Researcher: The target is a DUF4406 domain-containing protein from Methanoculleus sp. UBA312: MRFGGGALTPTPPGPRVLYISGPFSHPDPVHGIPKNILQASEAALVAWRDGWAVHCPHKNCAGFEHAAGIPYETWIQGDLELLRRADAICMVGTWTESPGALREYRLARALGMPVYRYVAEEIRSMPATMLPVYDALAEEAVP

The starting binder is a nanobody: DVQLVESGGGLVQPGGSLRLSCAASESSLSEDDIAWYRQGPGEQRELVAVIDAYGYTRYADSVKGRFTISRDNAKNMVYLLMSNLRPEDTAVYYCNRDFDGPWGQGTQVTVSS

Folding the sequences together gives this model.
């Protein structure tokens, strides 16, 4: 626990919100989807420990894959709305192979969000030199 | 931090091939971004190829289709396979960790008939 406060201290805002972005779908859904969820969960736990408030869509929607009466587009639009309200995005796993994650990355970049990634069991800033590389990929891949 | 060591350079005829190696002795490269750069005589160092921590690769336009960057995690190595070499590819080649690690000595590639 830490006492806040500088010389001219308004009440500090609550913790920043980190949106976890990574693959969910898998060619082998029986084994691959749980692996993707676990990977995102590991990143989410590290982010909570680091002091983020964490939104992890993999955890939020886990077990709803076959829910009746909710169109797939509703889930996608809901996730994008929650991303718009987050303070930063964290890319996880083989996200460069995931159209959904690339779409989320592109939105985050358009909104000027800080971009992080989960590597080596840590949440690290995305290197600035990689951002144009990934921007080009996202423009090529996302319709 | 662990020094990266470039190797595999040499003299080759135009149209030939070489494979450069990037090694670290005491740390894993498997979760790092690794980039190859080159510096020709009197020129500034330029980015040639990158492989990110997840395996995604990207190339400078001047080498696209001729060079291939790859990673072998079992050997803790990153490679640059250079094919169809041209005299313009003559340079000292460097690999770098996370775009801001210390520069090694590099490995000279000379393409000459």
């Amino acid at each position: 626990m830490r006492f806040g406060g500088g010389a001219l201290t308004p009440t500090p805002p609550g913790p920043r919100v980190l949106y976890i972005s990574g693959p969910f779908s898998h060619p082998d859904p029986v084994h691959g989807i749980p692996k993707n969820i676990l990977q995102a969960s590991e990143a989410a736990l590290v982010a909570w420990r680091d002091g983020w408030a964490v939104h992890c869509p993999h955890k939020n929607c886990a077990g709803f894959e076959h829910a009746a009466g909710i169109p797939y587009e509703t889930w996608i639009q809901g996730d994008l709305e929650l991303l718009r309200r987050a303070d930063a995005i964290c890319m996880v796993g083989t996200w460069t192979e995931s159209p959904g994650a690339l779409r989320e990355y592109r939105l985050a970049r358009a909104l000027g969000m800080p971009v992080y990634r989960y590597v080596a069991e840590e949440i690290r800033s995305m290197p600035a030199t990689m951002l144009p590389v990934y921007d080009a990929l996202a423009e090529e891949a996302v319709p | 931090d662990v020094q990266l060591v470039e190797s595999g350079g040499g003299l080759v005829q135009p149209g030939g091939s070489l494979r450069l190696s990037c090694a670290a002795s005491e740390s894993s490269l498997s979760e790092d971004d690794i980039a190859w750069y080159r510096q020709g005589p009197g020129e500034q160092r330029e980015l040639v190829a990158v492989i990110d921590a997840y395996g995604y690769t990207r190339y400078a336009d001047s080498v696209k289709g001729r060079f291939t960057i790859s990673r072998d995690n079992a050997k803790n190595m990153v490679y640059l396979l250079m094919s169809n070499l041209r005299p313009e590819d003559t340079a000292v080649y460097y690999c770098n960790r996370d775009f801001d690690g210390p520069w090694g000595q590099g490995t000279q590639v000379t393409v000459s008939s």

How does it sit on the target?

Modeller: The prediction cannot place it reliably. All structures and binding outcomes here are computed, with no affinity measurements behind them. Residues are numbered sequentially along each chain, not by an antibody scheme.

Researcher: How does Y56P, in the binder's CDR2, alter recognition of the target?

Modeller: Predicted recognition worsens. Proline removes an aromatic side chain and restricts the backbone, but neither version has a dependable pose, so no particular contact can be blamed.

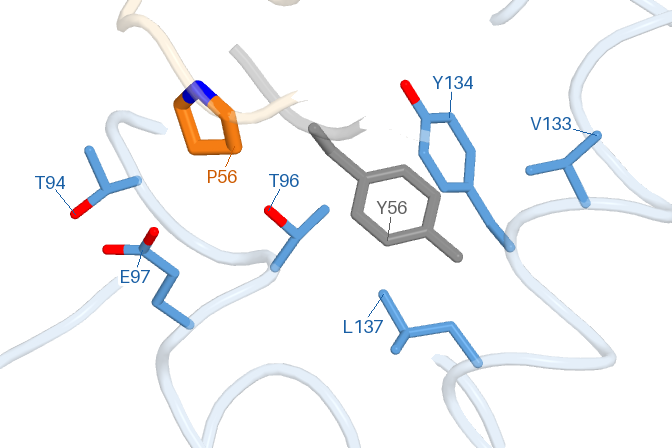
Y56P near target Thr96, Val133, Tyr134 and Leu137, with the old side chain gray, the new one orange and target residues blue. Throughout, dashed lines are the polar contacts of just the one model drawn; the text goes by what most predictions agree on, which may be fewer bonds.

Researcher: Does D33T, in CDR1, make the association less stable?

Modeller: Yes, in the prediction. Threonine removes a negative charge and adds a branch near the backbone. Placement stays uncertain, leaving the cause open.

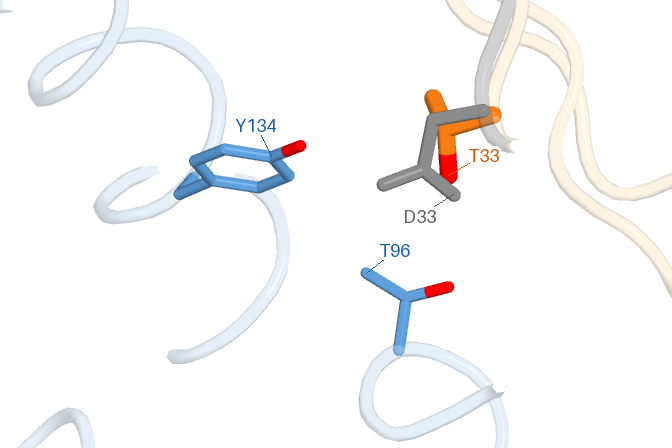
D33T near target Thr96 and Tyr134, with the old binder superposed on the new pose.

Researcher: Should I worry that Y56R harms binding?

Modeller: Yes, binding is predicted to worsen. A flexible, positive side chain replaces the ring, with no trustworthy contacts to compare. Tyr56 stays.

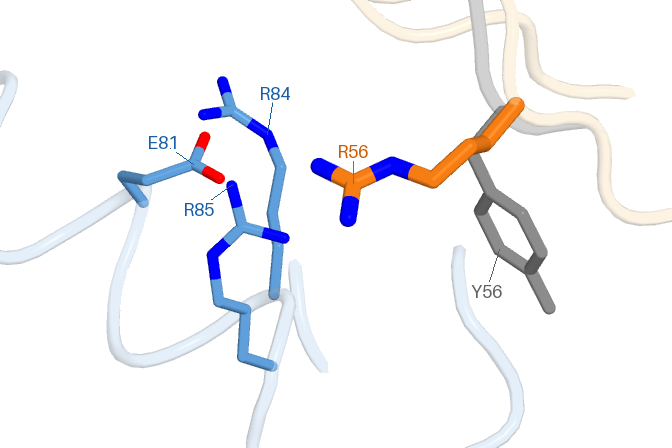
Y56R near target Glu81, Arg84 and Arg85, with the old binder overlaid on the new pose.

Researcher: Say whether R58K, in CDR2, raises binding.

Modeller: It doesn't; it lowers predicted binding. Lysine keeps the charge but offers fewer hydrogen-bond donors than arginine. With the pose unresolved, that is only a possible reason.

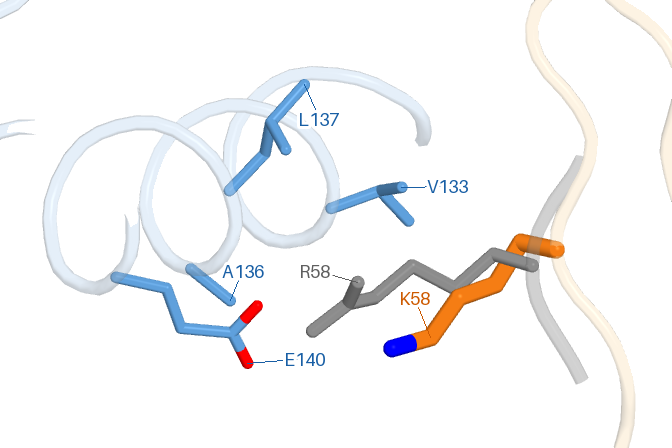
R58K beside target Val133, Ala136, Leu137 and Glu140.

Researcher: What does D33G do to recognition?

Modeller: Modelled recognition declines. Glycine removes the side chain and loosens the loop, and the binder remains without a settled position.

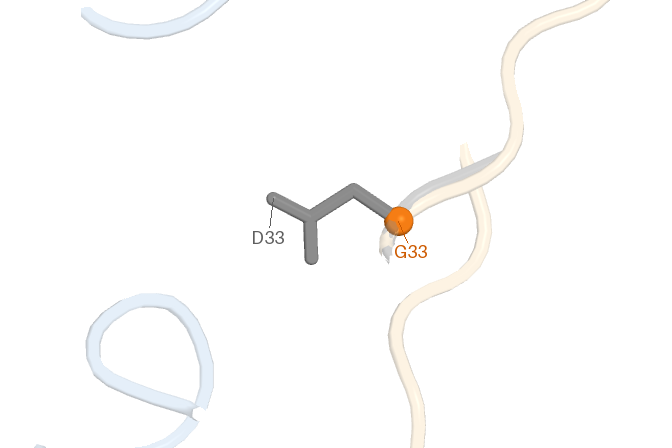
D33G with the old binder superposed on the new pose and no target residue near enough to draw.

Researcher: Does A53Q, in CDR2, destabilise the complex?

Modeller: Yes, the computed association is less stable. A methyl group gives way to a longer, polar amide, but there is no reliable interface to show why that hurts.

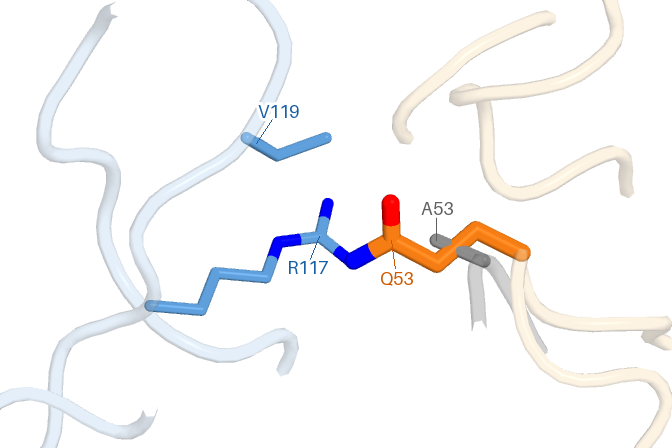
A53Q beside target Arg117 and Val119.

Researcher: Is E31I, in CDR1, a risk to binding?

Modeller: Yes, weaker binding is expected. The mutation trades an acid for a branched hydrocarbon, and where either sits on the target is unclear.

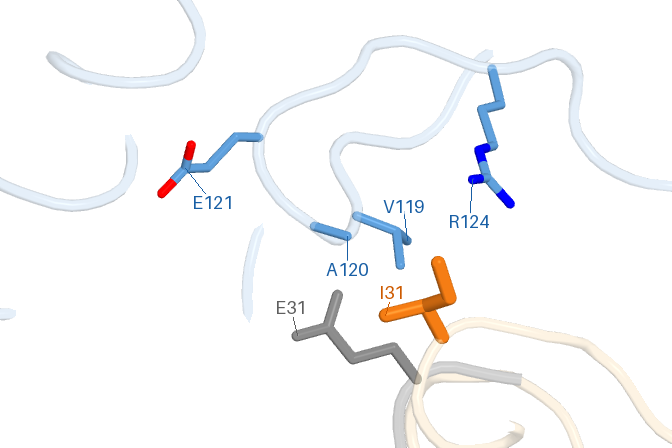
E31I beside target Val119, Ala120, Glu121 and Arg124.

Researcher: Tell me whether Y54M/Y56S raises binding.

Modeller: No, predicted binding falls. CDR2 loses two aromatic rings at once and the pose is still doubtful, so the two effects cannot be separated.

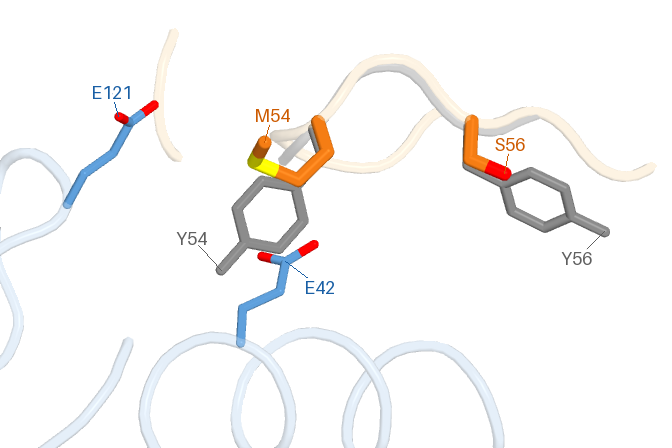
Y54M/Y56S near target Glu42 and Glu121, with the old binder overlaid on the new pose.

Researcher: How does D52Y, in CDR2, change recognition?

Modeller: It worsens in the model. A bulky ring replaces a small acid, again without credible contacts to explain the result. The starting design remains the incumbent.

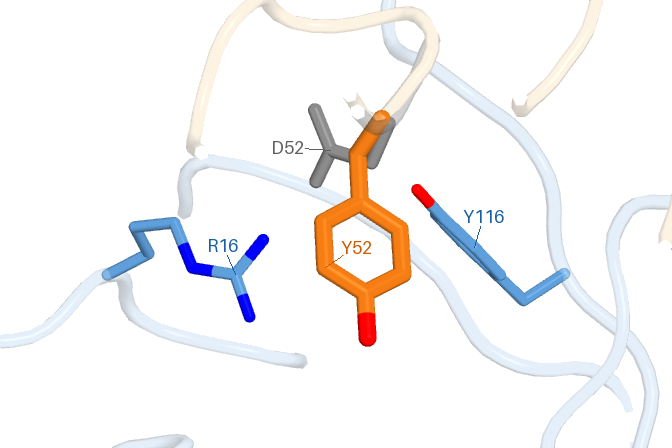
D52Y near target Arg16 and Tyr116, with the old binder superposed on the new pose.

Researcher: Does A53V make the association less stable?

Modeller: No, it is predicted to become far more stable. Where the Ala53 design had no dependable pose, this mutant does, with Val53 resting against Val119 on a target strand. Valine adds compact hydrophobic surface, which plausibly suits that neighbour better than tiny alanine or long, polar glutamine. This is the new incumbent.

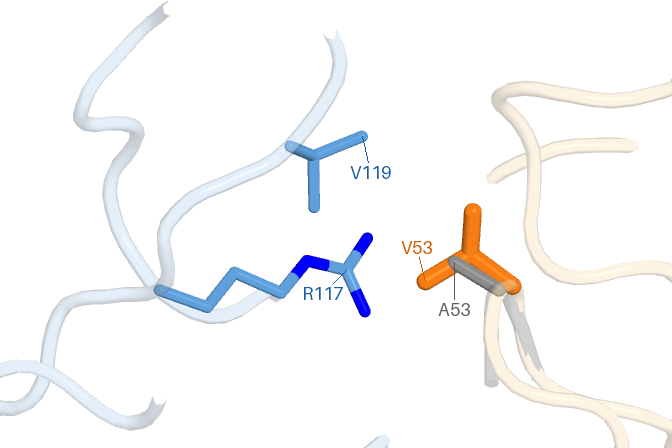
A53V beside target Arg117 and Val119.

Researcher: Should I be concerned about adding D52A/Y54E?

Modeller: No, it should enhance binding, according to the prediction. In the incumbent, binder Asp52 touches and hydrogen-bonds to Tyr134 on a target helix. Binder Tyr54 lies against target Gly93 and Trp95 and hydrogen-bonds to the backbone of Tyr118.

In the mutant, Ala52 keeps the contact with Tyr134 but cannot form the side-chain hydrogen bond. Glu54 gives up the old tyrosine's partners, settles against target Thr96 and Tyr134, and hydrogen-bonds to Tyr134 itself. The longer acid may reach that tyrosine more comfortably, but neither mutation appears alone, so neither can take the credit. Both carry forward.

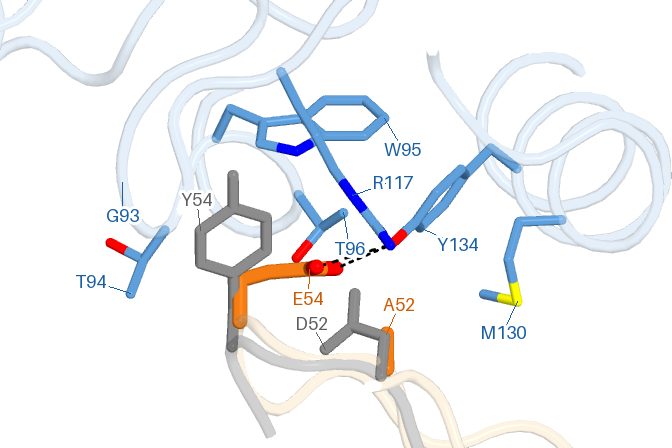
D52A/Y54E among target Gly93, Trp95, Thr96 and Tyr134.

Researcher: Say whether F99R, in CDR3, raises binding.

Modeller: It does, in the prediction. Binder Phe99 has no persistent contact with the target, and Arg99 only comes near target Arg124, a like charge that would ordinarily repel it. The contacts don't explain the gain. Arg99 joins the incumbent.

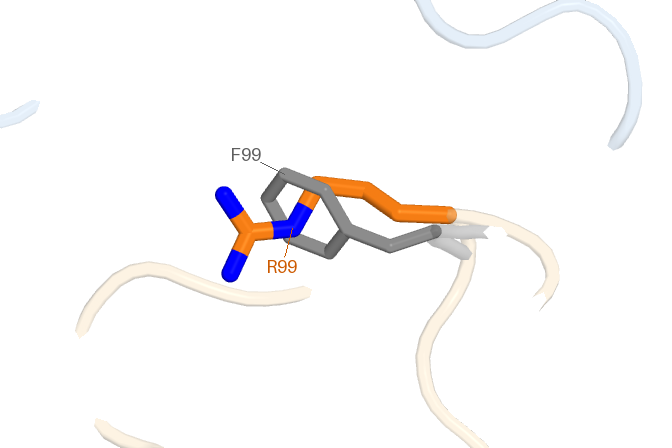
F99R, with no target residue close enough to draw.

Researcher: How does R58M affect recognition?

Modeller: Predicted recognition worsens. Binder Arg58 lies along target Val133 and Ala136 and forms a salt bridge with Glu140, all helical residues. Methionine keeps only the Val133 contact, and binder Val50 also loses touch with Val133.

Losing the salt bridge probably matters. Yet lysine also fared worse in the starting design, so arginine's reach and broad charged tip may count as well as its charge. Arg58 stays.

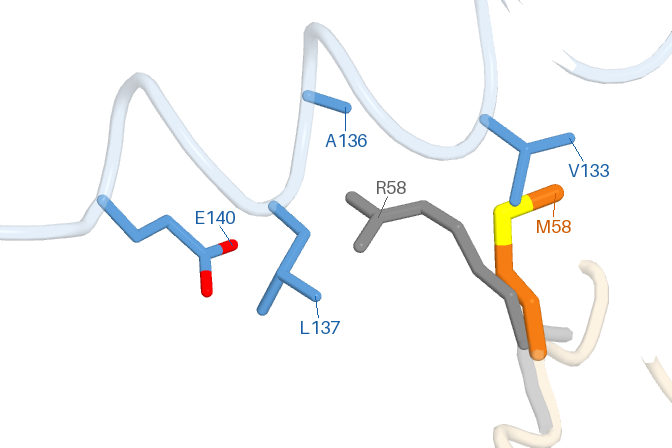
R58M beside target Val133, Ala136 and Glu140.

Researcher: Does D98W, in CDR3, weaken the association?

Modeller: Yes, the modelled complex is far less stable. Binder Asp98 sits against Pro127 in a target loop. Trp98 instead contacts target Thr129 and gains a backbone hydrogen bond to it, while binder Arg58 loses its contact with Ala136. The large ring may shift the binder enough to disturb the fit elsewhere, so new local contacts need not mean a better interface. The incumbent keeps Asp98.

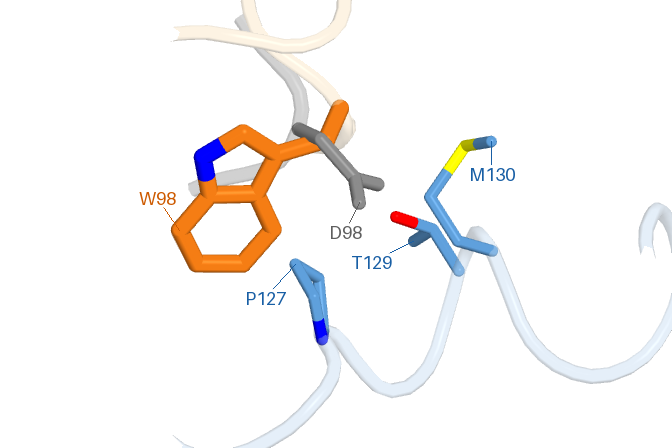
D98W beside target Pro127, Thr129 and Met130.

Researcher: Should I worry about D33E?

Modeller: Yes, binding is predicted to be far worse. Binder Asp33 forms a salt bridge with target Arg117 and touches Met130, and Glu33 does both too, so the contacts don't account for the drop. The extra methylene might strain the fit. Since threonine and glycine also fared worse in the starting design, this position may need both the charge and the short length. Asp33 stays.

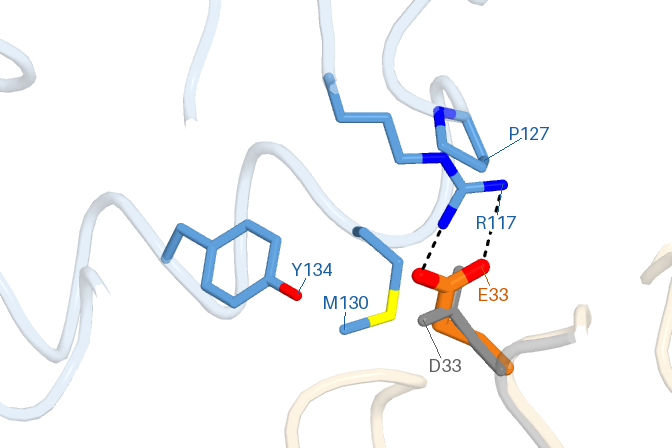
D33E beside target Arg117, Pro127, Met130 and Tyr134.

Researcher: Which design comes out best overall?

Modeller: The one carrying D52A/A53V/Y54E/F99R, which has a confidently modelled interface and far better predicted binding than the start. Its sequence is: DVQLVESGGGLVQPGGSLRLSCAASESSLSEDDIAWYRQGPGEQRELVAVIAVEGYTRYADSVKGRFTISRDNAKNMVYLLMSNLRPEDTAVYYCNRDRDGPWGQGTQVTVSS

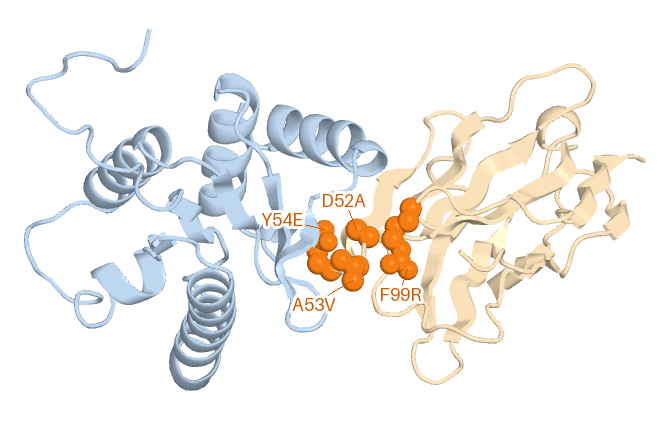
The whole final complex, with the target pale blue, the binder pale orange and the side chains that differ from the start as orange spheres.

Researcher: What does this target want from a binder?

Modeller: The predictions favor a compact hydrophobic side chain at binder position 53, where valine meets target Val119 and Arg117. The rest of CDR2 covers the target's helices. Val50 touches Met130 and Val133, and the Tyr56 ring spans Thr96, Val133, Tyr134 and Leu137. A small residue at 52 and glutamate at 54 are favored as a pair around target Tyr134.

They also favor complementary charges: binder Glu31 with target Arg124, Asp33 with Arg117, and Arg58 with Glu140. In CDR3, Asp98 suits the spot beside target Pro127, and arginine is preferred to phenylalanine at 99 for reasons that remain unclear.

The clearest things to avoid are a longer acid at 33, tryptophan's bulk at 98 and loss of the arginine at 58. Removing the ring at 56 or the acid at 31, or placing tyrosine at 52 or glutamine at 53, is also disfavored, though those comparisons come from designs with no reliable pose.